A tyrosine on one of the target's helices sits at the middle of this binding site, with other tyrosines nearby, arginines to one side and a loop of serines and proline to the other. The target is a PadR-like family transcriptional regulator from Actinomycetes, and the binder is a 72-residue minibinder. Every structure and outcome here is computed, not measured.

Target sequence: MVGDAARDDRETLLLRGTLDLVVLALLRTPNHAYGVVQDLQEAGFAQTGYGSVYPLVTRLRRQGLLAQESRPSPSGPARNVLRLTPAGSAALREWEARWRHHNARIESVLERTTSGAVTERKAHV

Starting binder: MSPANRRRLRRIKRPIREVGMSDAEPEAVFQQFYDYLVAHGASDEELLEWLSLFAGDYAYVQAERRARRRAA

This is the structural model for those sequences.
Amino acid sequence: MVGDAARDDRETLLLRGTLDLVVLALLRTPNHAYGVVQDLQEAGFAQTGYGSVYPLVTRLRRQGLLAQESRPSPSGPARNVLRLTPAGSAALREWEARWRHHNARIESVLERTTSGAVTERKAHV
Amino acid sequence: MSPANRRRLRRIKRPIREVGMSDAEPEAVFQQFYDYLVAHGASDEELLEWLSLFAGDYAYVQAERRARRRAA
């Protein structure tokens, strides 16, 4: 459906960049990428899945923000743990601060324009 | 998909099969990765990297699930 596809694109744009932040935040607790997908879905990012997360963590590893470590497991196959590098921790702090600043500005505009009088503001031109 | 990448895919899937994890979830995940590759112009090497990472994670998770069921 054209309308549904257009709506999906807008939601994807809104979530871009935010997903990087959330994934870095979740990996303050080291985990495998499969577990990150589960954590995102439990947090309400129901439209995120393996197809979003695995390319994302691969990119973050290439950027030096994540490291991967193989840990022995008594159940047989090794556990592939992702964790923040020092650069990843710094990036998380910087991105969180930027998001909080941006979000405060958005919230200010939304609050000013949603008091039920939005149509009273006059647009010039 | 190229014949060479089909051979790589079989190699990546082998660890999943060797731990007895032949189900629909891995195939659905491969489709999600392929769709992402098409939409964003990623390379076949990136696709294989994503699949390799997932295969290891999935094998671990399923082995852990089996171990928990036996202990319960």

The binder meets the target with its second helix, including Gln32, Phe33 and Tyr36, and its third, whose contacts run from Glu46 to Arg65. All swaps are in the binder. Each variant is compared with the reference, the best design so far, and only an improvement is carried forward.

Q: How do glutamate 49 to tryptophan and leucine 53 to tryptophan rate as a modification?

A: Very harmful, by prediction. Glu49 forms a salt bridge with target Arg62, and Leu53 rests against the central tyrosine, target Tyr54. The variant has no reliable placement, perhaps because the large rings crowd the interface while a charge pair disappears.

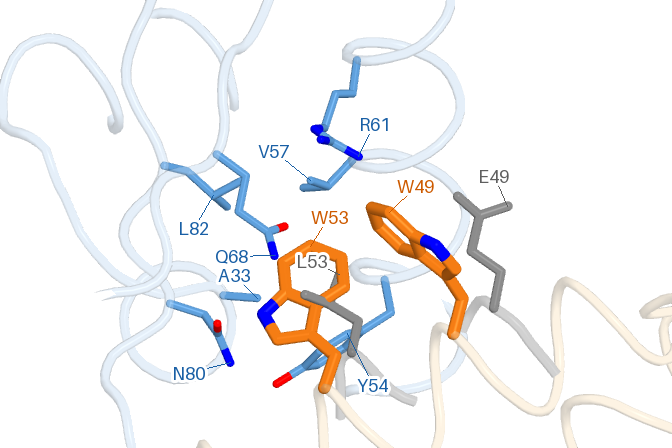
Binder Trp49 and Trp53 near target Tyr54 and Arg61, with old side chains gray, new ones orange and target residues blue. In every panel, a dashed line is a polar contact in that particular model; some don't hold up in repeat predictions, and the text doesn't count them.

Q: Imagine glutamate 25 to arginine with glutamate 64 to proline. How does affinity compare?

A: Predicted affinity is far lower. Glu25 hydrogen-bonds to target Tyr34 and Tyr50, and Glu64 to target Ser73 and Ser75. Neither replacement keeps a lasting contact, and Gln32 loses its hydrogen bonds too. Proline may also distort the third helix.

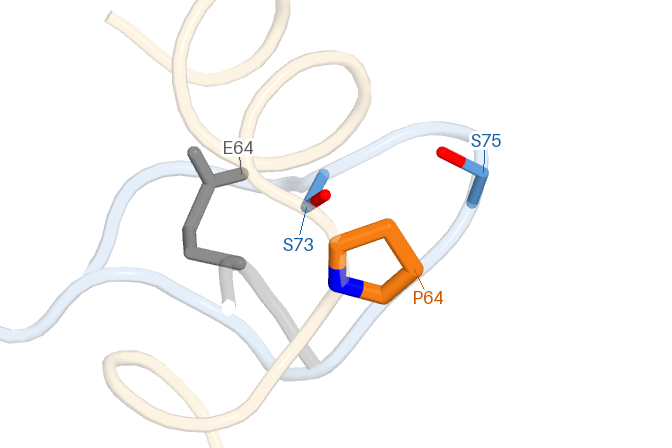
Glutamate 64 to proline, beside target Ser73 and Ser75.

Q: Are glutamine 32 to leucine, tyrosine 60 to glutamate, alanine 63 to methionine and glutamate 64 to lysine harmful or helpful?

A: Very harmful in the model. In the reference, Gln32 hydrogen-bonds to the backbone of target Tyr50 and Gly51, while the other three engage the target loop around Pro77. Leucine cannot make those bonds and glutamate lacks tyrosine's broad ring, but with no dependable pose, the cause stays open.

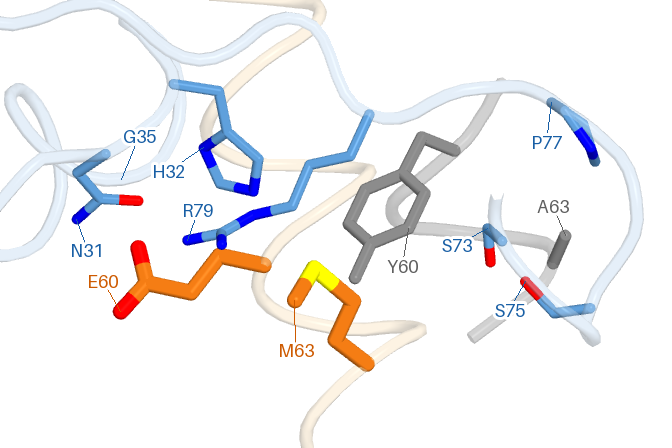
Binder Glu60 and Met63, overlaid on the reference pose near target His32, Pro77 and Arg79.

Q: What follows from glutamine 32 to aspartate with phenylalanine 54 to methionine?

A: Decline, predicted to be steep. The shorter Asp32 loses glutamine's backbone hydrogen bonds. Met54 still meets target Tyr50 and Tyr54 but not Tyr34, suggesting that a ring fills this aromatic cluster better. Glu46's salt bridge to target Arg62 also goes.

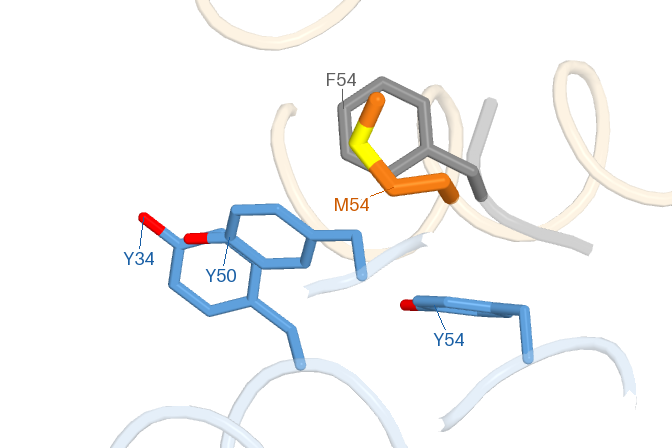
Phenylalanine 54 to methionine, among target Tyr34, Tyr50 and Tyr54.

Q: Is the effect of glutamate 49 to phenylalanine with tyrosine 60 to asparagine positive, negative or null?

A: Negative, as computed. Phe49 keeps touching target Thr58 but cannot pair with Arg62. Tyr60 spreads across target His32, Ser73, Pro77, Ala78 and Arg79, whereas asparagine only touches Arg79 and hydrogen-bonds to the Pro77 backbone. That bond apparently cannot cover the combined losses.

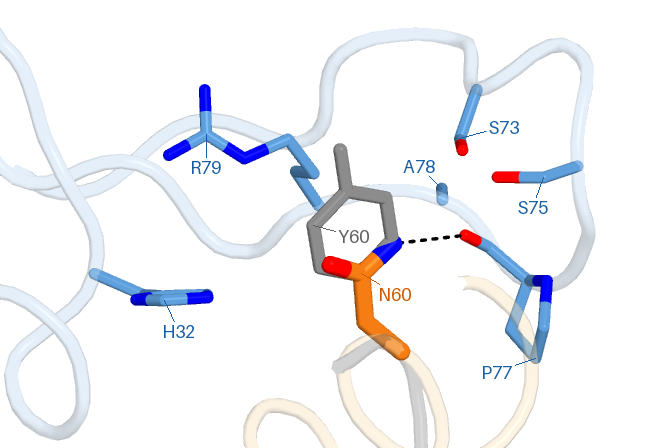
Tyrosine 60 to asparagine, near target His32, Pro77 and Arg79.

Q: Do glutamine 31 to arginine and leucine 37 to alanine compromise binding?

A: No, they strengthen predicted binding, and this variant becomes the reference. Neither second-helix position has a lasting target contact before or after, so the contacts do not explain the gain.

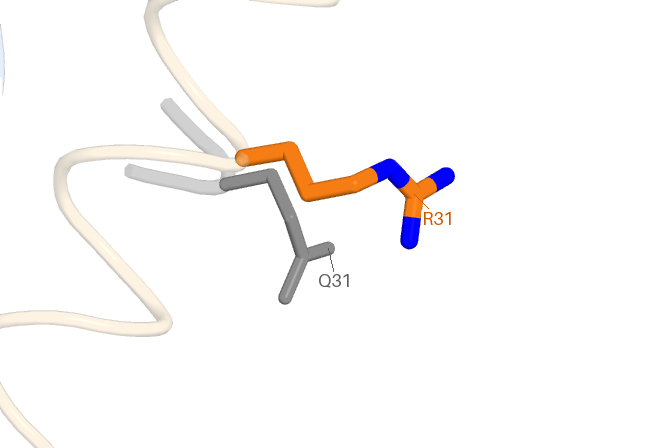
Glutamine 31 to arginine, with no target residue close enough to draw.

Q: How do aspartate 57 to asparagine and tyrosine 58 to phenylalanine rate?

A: Very harmful, the prediction says, leaving no trustworthy pose. Asp57 hydrogen-bonds to the backbone of target Ala33 and Tyr34 and to target Tyr54, while Tyr58 leans on target Tyr34. The swaps remove only a charge and a hydroxyl. A negative charge suits backbone NH groups at the start of a helix, which may be why aspartate fits here.

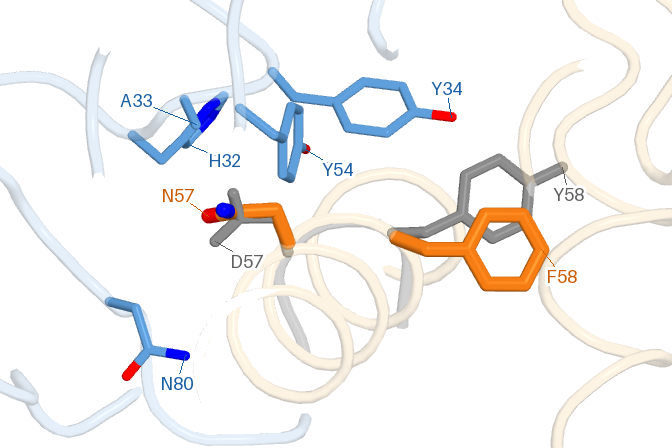
Binder Asn57 and Phe58, near target Ala33, Tyr34 and Tyr54.

Q: Suppose the only swaps are aspartate 57 to tyrosine and tyrosine 60 to tryptophan. How does affinity compare?

A: Expected affinity is much lower, and the binder's position becomes uncertain. A bulky ring probably cannot fit Asp57's hydrogen-bonding niche, and tryptophan may sit differently from Tyr60 on the target loop.

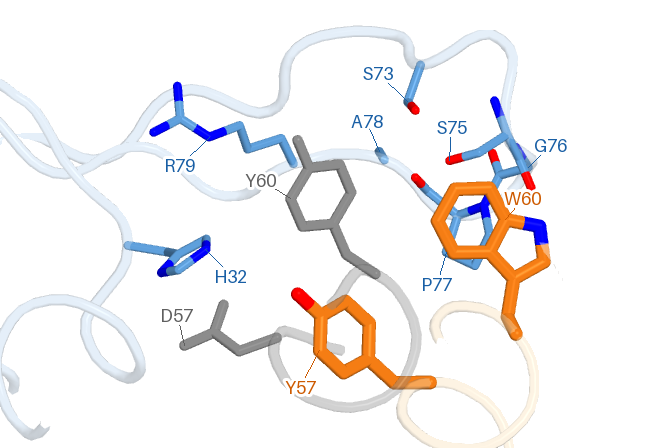
Binder Tyr57 and Trp60, overlaid on the reference pose near target His32, Pro77 and Arg79.

Q: Do glutamate 49 to methionine, leucine 53 to valine, glycine 56 to alanine and aspartate 57 to asparagine harm or help?

A: They do great predicted harm, and no convincing complex emerges. Glu49, here paired with target Arg61 and Arg62, loses its charge, as does Asp57. Valine shortens the reach toward target Tyr54, and alanine adds bulk where Gly56 grazes target Ala78 and Asn80. Any of these could contribute.

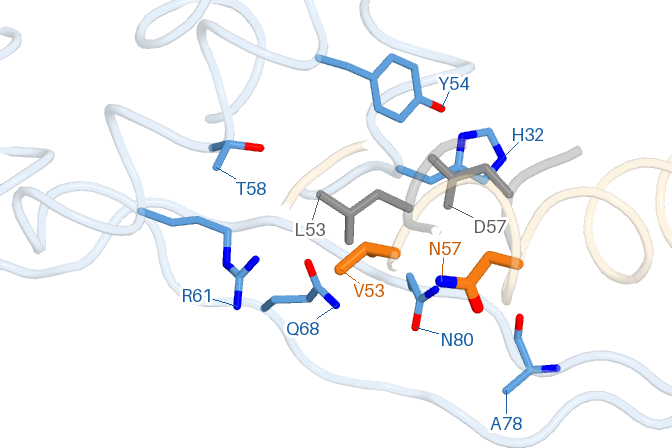
Binder Val53 and Asn57, overlaid on the reference pose near target His32, Tyr54 and Thr58.

Q: What word sums up glutamate 49 to lysine, phenylalanine 54 to tryptophan, aspartate 57 to leucine and tyrosine 58 to histidine?

A: Decline, a large one in the model, with no settled pose. Lysine brings positive charge toward the target's arginines, leucine cannot replace Asp57's hydrogen bonds, and both rings that rest on target Tyr34 from positions 54 and 58 change shape.

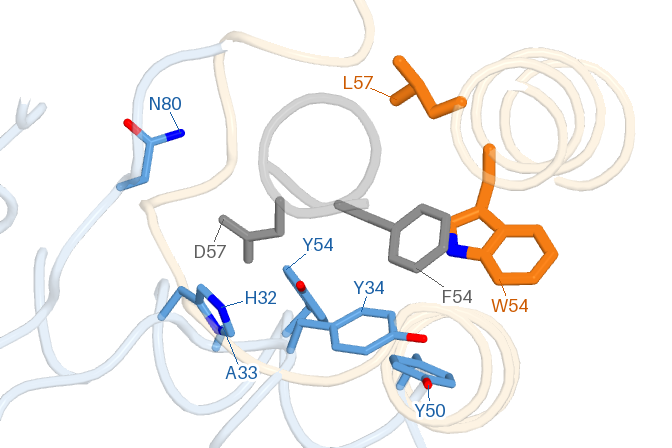
Binder Trp54 and Leu57, overlaid on the reference pose near target Tyr34, Tyr50 and Tyr54.

Q: Is phenylalanine 54 to leucine with aspartate 57 to glutamine positive, negative or null for affinity?

A: Strongly negative, by prediction, and the variant cannot be placed reliably. Leucine offers the target's tyrosines less surface than Phe54, and glutamine is longer than aspartate and uncharged, so both may fit poorly.

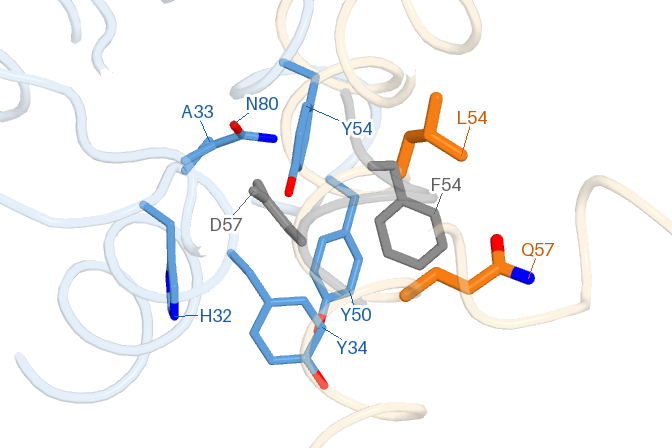
Binder Leu54 and Gln57, overlaid on the reference pose near target Ala33, Tyr34 and Tyr54.

Q: Do glutamate 46 to lysine and glutamate 64 to phenylalanine compromise binding?

A: Yes, predicted binding suffers severely, with no credible pose. Glu46 pairs with target Arg62, which should repel lysine. Glu64 now only brushes target Ser75, so the charge reversal is the likelier cause, though it is not tested alone.

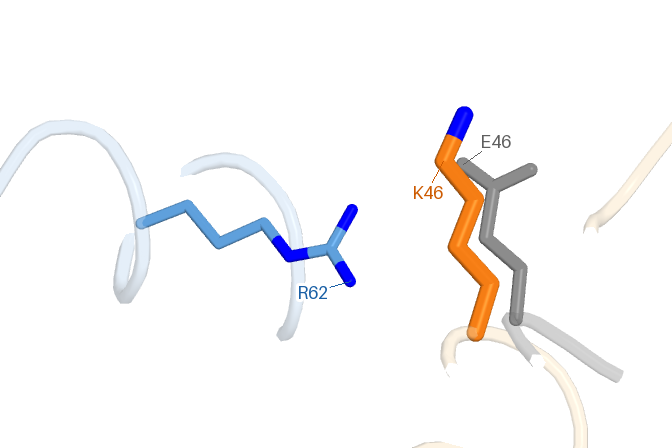
Glutamate 46 to lysine, beside target Arg62.

Q: How do proline 26 to methionine, glutamate 27 to arginine, leucine 53 to methionine and alanine 59 to arginine rate?

A: Beneficial, as computed, and this becomes the reference. Positions 26 and 27 stay off the interface. Met53 keeps leucine's contact with target Tyr54, and Arg59 keeps alanine's with target Pro77. Asp57 gains contact with target His32, while Glu25 loses its bond to target Tyr34. The longer side chains may settle more snugly, but no single swap can be credited.

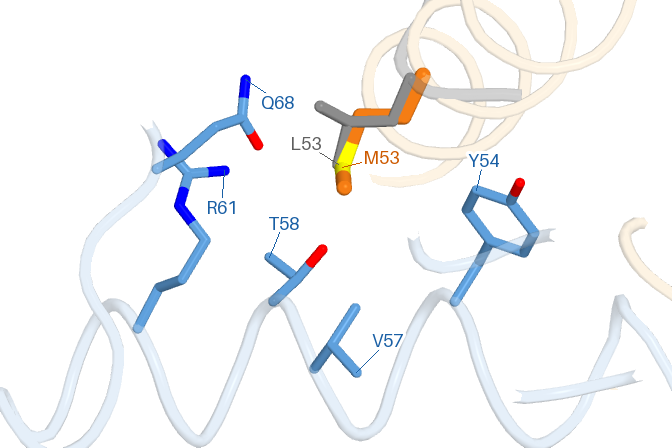
Leucine 53 to methionine, near target Tyr54, Val57 and Thr58.

Q: Picture tyrosine 34 to leucine, glutamate 46 to aspartate, methionine 53 to leucine and arginine 59 to alanine. How does affinity compare?

A: Predicted affinity is lower. The binder's own position 34 stays off the target, Asp46 preserves the salt bridge, and the reverted positions 53 and 59 keep their partners. Only Tyr36's contact with target Gly51 is lost. The result is consistent with Met53 or Arg59 being useful, but the contacts explain little.

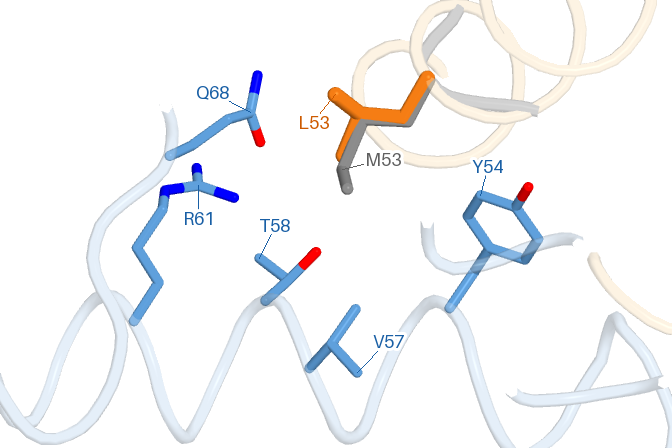
Methionine 53 to leucine, near target Tyr54, Val57 and Thr58.

Q: Are glutamate 46 to glutamine and aspartate 57 to leucine harmful or helpful?

A: Very harmful in the model, which finds no firm placement. Glutamine gives up the charge facing target Arg62, and leucine probably leaves the backbone of target Ala33 and Tyr34 without a polar partner.

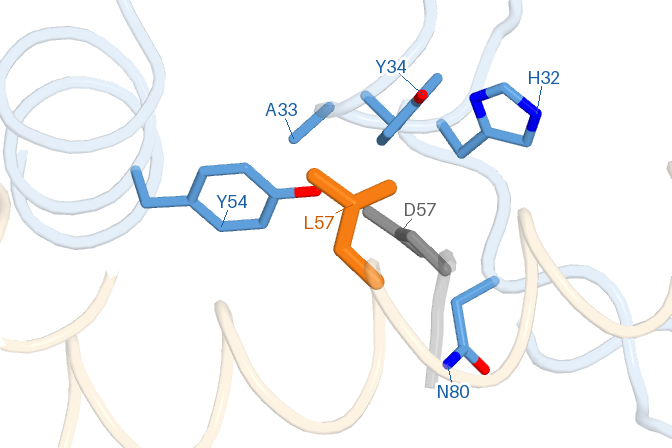
Binder Leu57, overlaid on the reference pose near target Ala33, Tyr34 and Tyr54.

Q: What comes of glutamine 32 to leucine with aspartate 57 to asparagine?

A: Decline, predicted to be large. Leu32 loses the backbone hydrogen bonds and merely skims target Gly51. Asn57 keeps all of aspartate's contacts, so the cost may lie at position 32, in weaker bonds from an uncharged residue 57, or both.

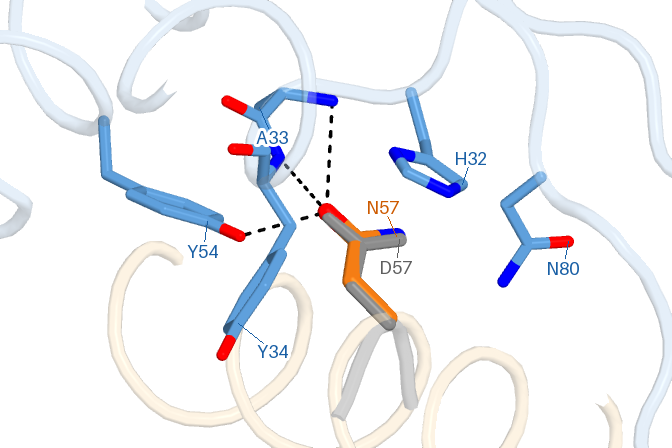
Aspartate 57 to asparagine, near target Ala33, Tyr34 and Tyr54.

Q: Is valine 29 to isoleucine with tryptophan 50 to glutamine positive, negative or null?

A: Roughly null, by prediction, so the reference stays. Ile29 touches target Tyr50 as valine does. Gln50 keeps tryptophan's contacts with target Tyr54 and Pro55 but drops Thr58. Met53 gains target Leu82, and Asp57 loses its bond to target Ala33. Tryptophan seems dispensable, at least in this pairing.

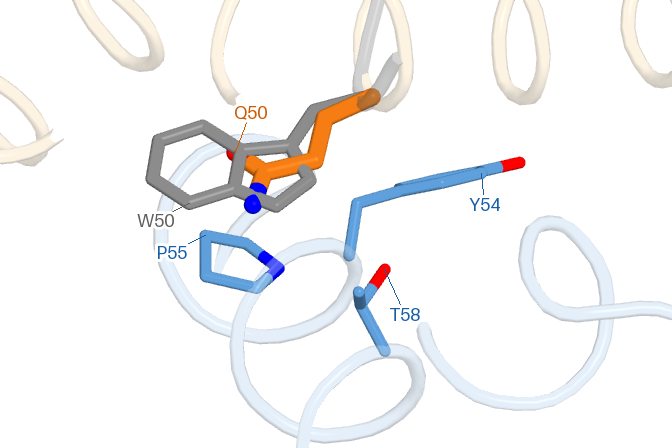
Tryptophan 50 to glutamine, near target Tyr54, Pro55 and Thr58.

Q: Do tyrosine 36 to glutamate, glutamate 49 to glutamine, tryptophan 50 to leucine and glutamate 64 to arginine compromise binding?

A: Yes, predicted binding falls sharply. Glu36 gains a salt bridge with target Arg16 but gives up tyrosine's contacts with target Gly51 and Ser52. Gln49 loses target Arg62, Leu50 loses target Thr58, and Arg64 makes no lasting contact. Tyr60 also slips off target Pro77 and Ala78. The new charge pair apparently cannot repay these losses.

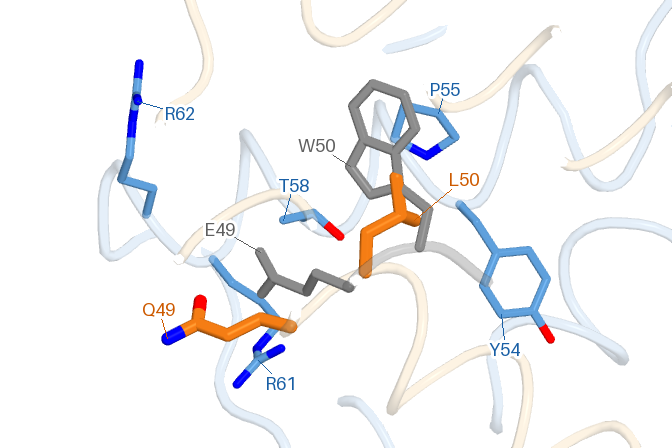
Binder Gln49 and Leu50, near target Tyr54, Pro55 and Arg62.

The best design carries Met26, Arg27, Arg31, Ala37, Met53 and Arg59. Its predicted binding is far better than the starting binder's, and its interface is modelled with confidence.

Final binder: MSPANRRRLRRIKRPIREVGMSDAEMRAVFRQFYDYAVAHGASDEELLEWLSMFAGDYRYVQAERRARRRAA

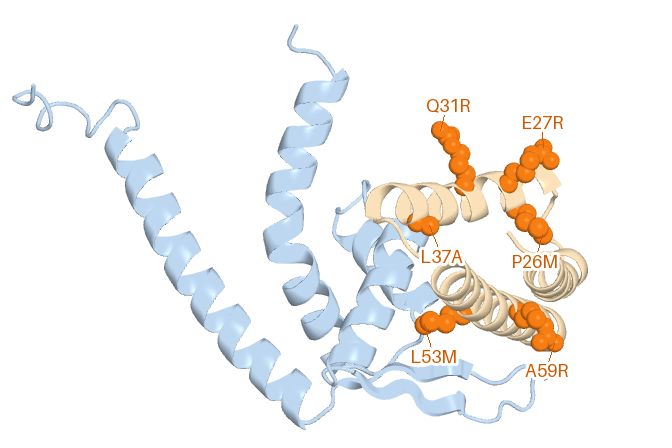
The final complex, with the target pale blue, the binder pale orange and side chains that differ from the start as orange spheres.

Because swaps always come in groups, what this target wants is an inference. The predictions favor aspartate at binder position 57, bonding to target Tyr54 and the backbone of Ala33 and Tyr34, and glutamine at 32, bonding to the backbone of target Tyr50 and Gly51. Every variant replacing either fares far worse.

Around the target's tyrosines and Pro55, they favor the binder's aromatic Phe33, Tyr36, Phe54 and Tyr58, with flexible Met53 alongside. Tyr60, flanked by Arg59 and a small Ala63, covers the target's Pro77 loop, and acids at binder positions 46 and 49 face target Arg62. Positions 29 and 50 appear more forgiving.

The predictions argue against neutralizing or reversing those acids, substituting even a close relative for Asp57, resizing Phe54 or Tyr60, and placing proline in the third helix.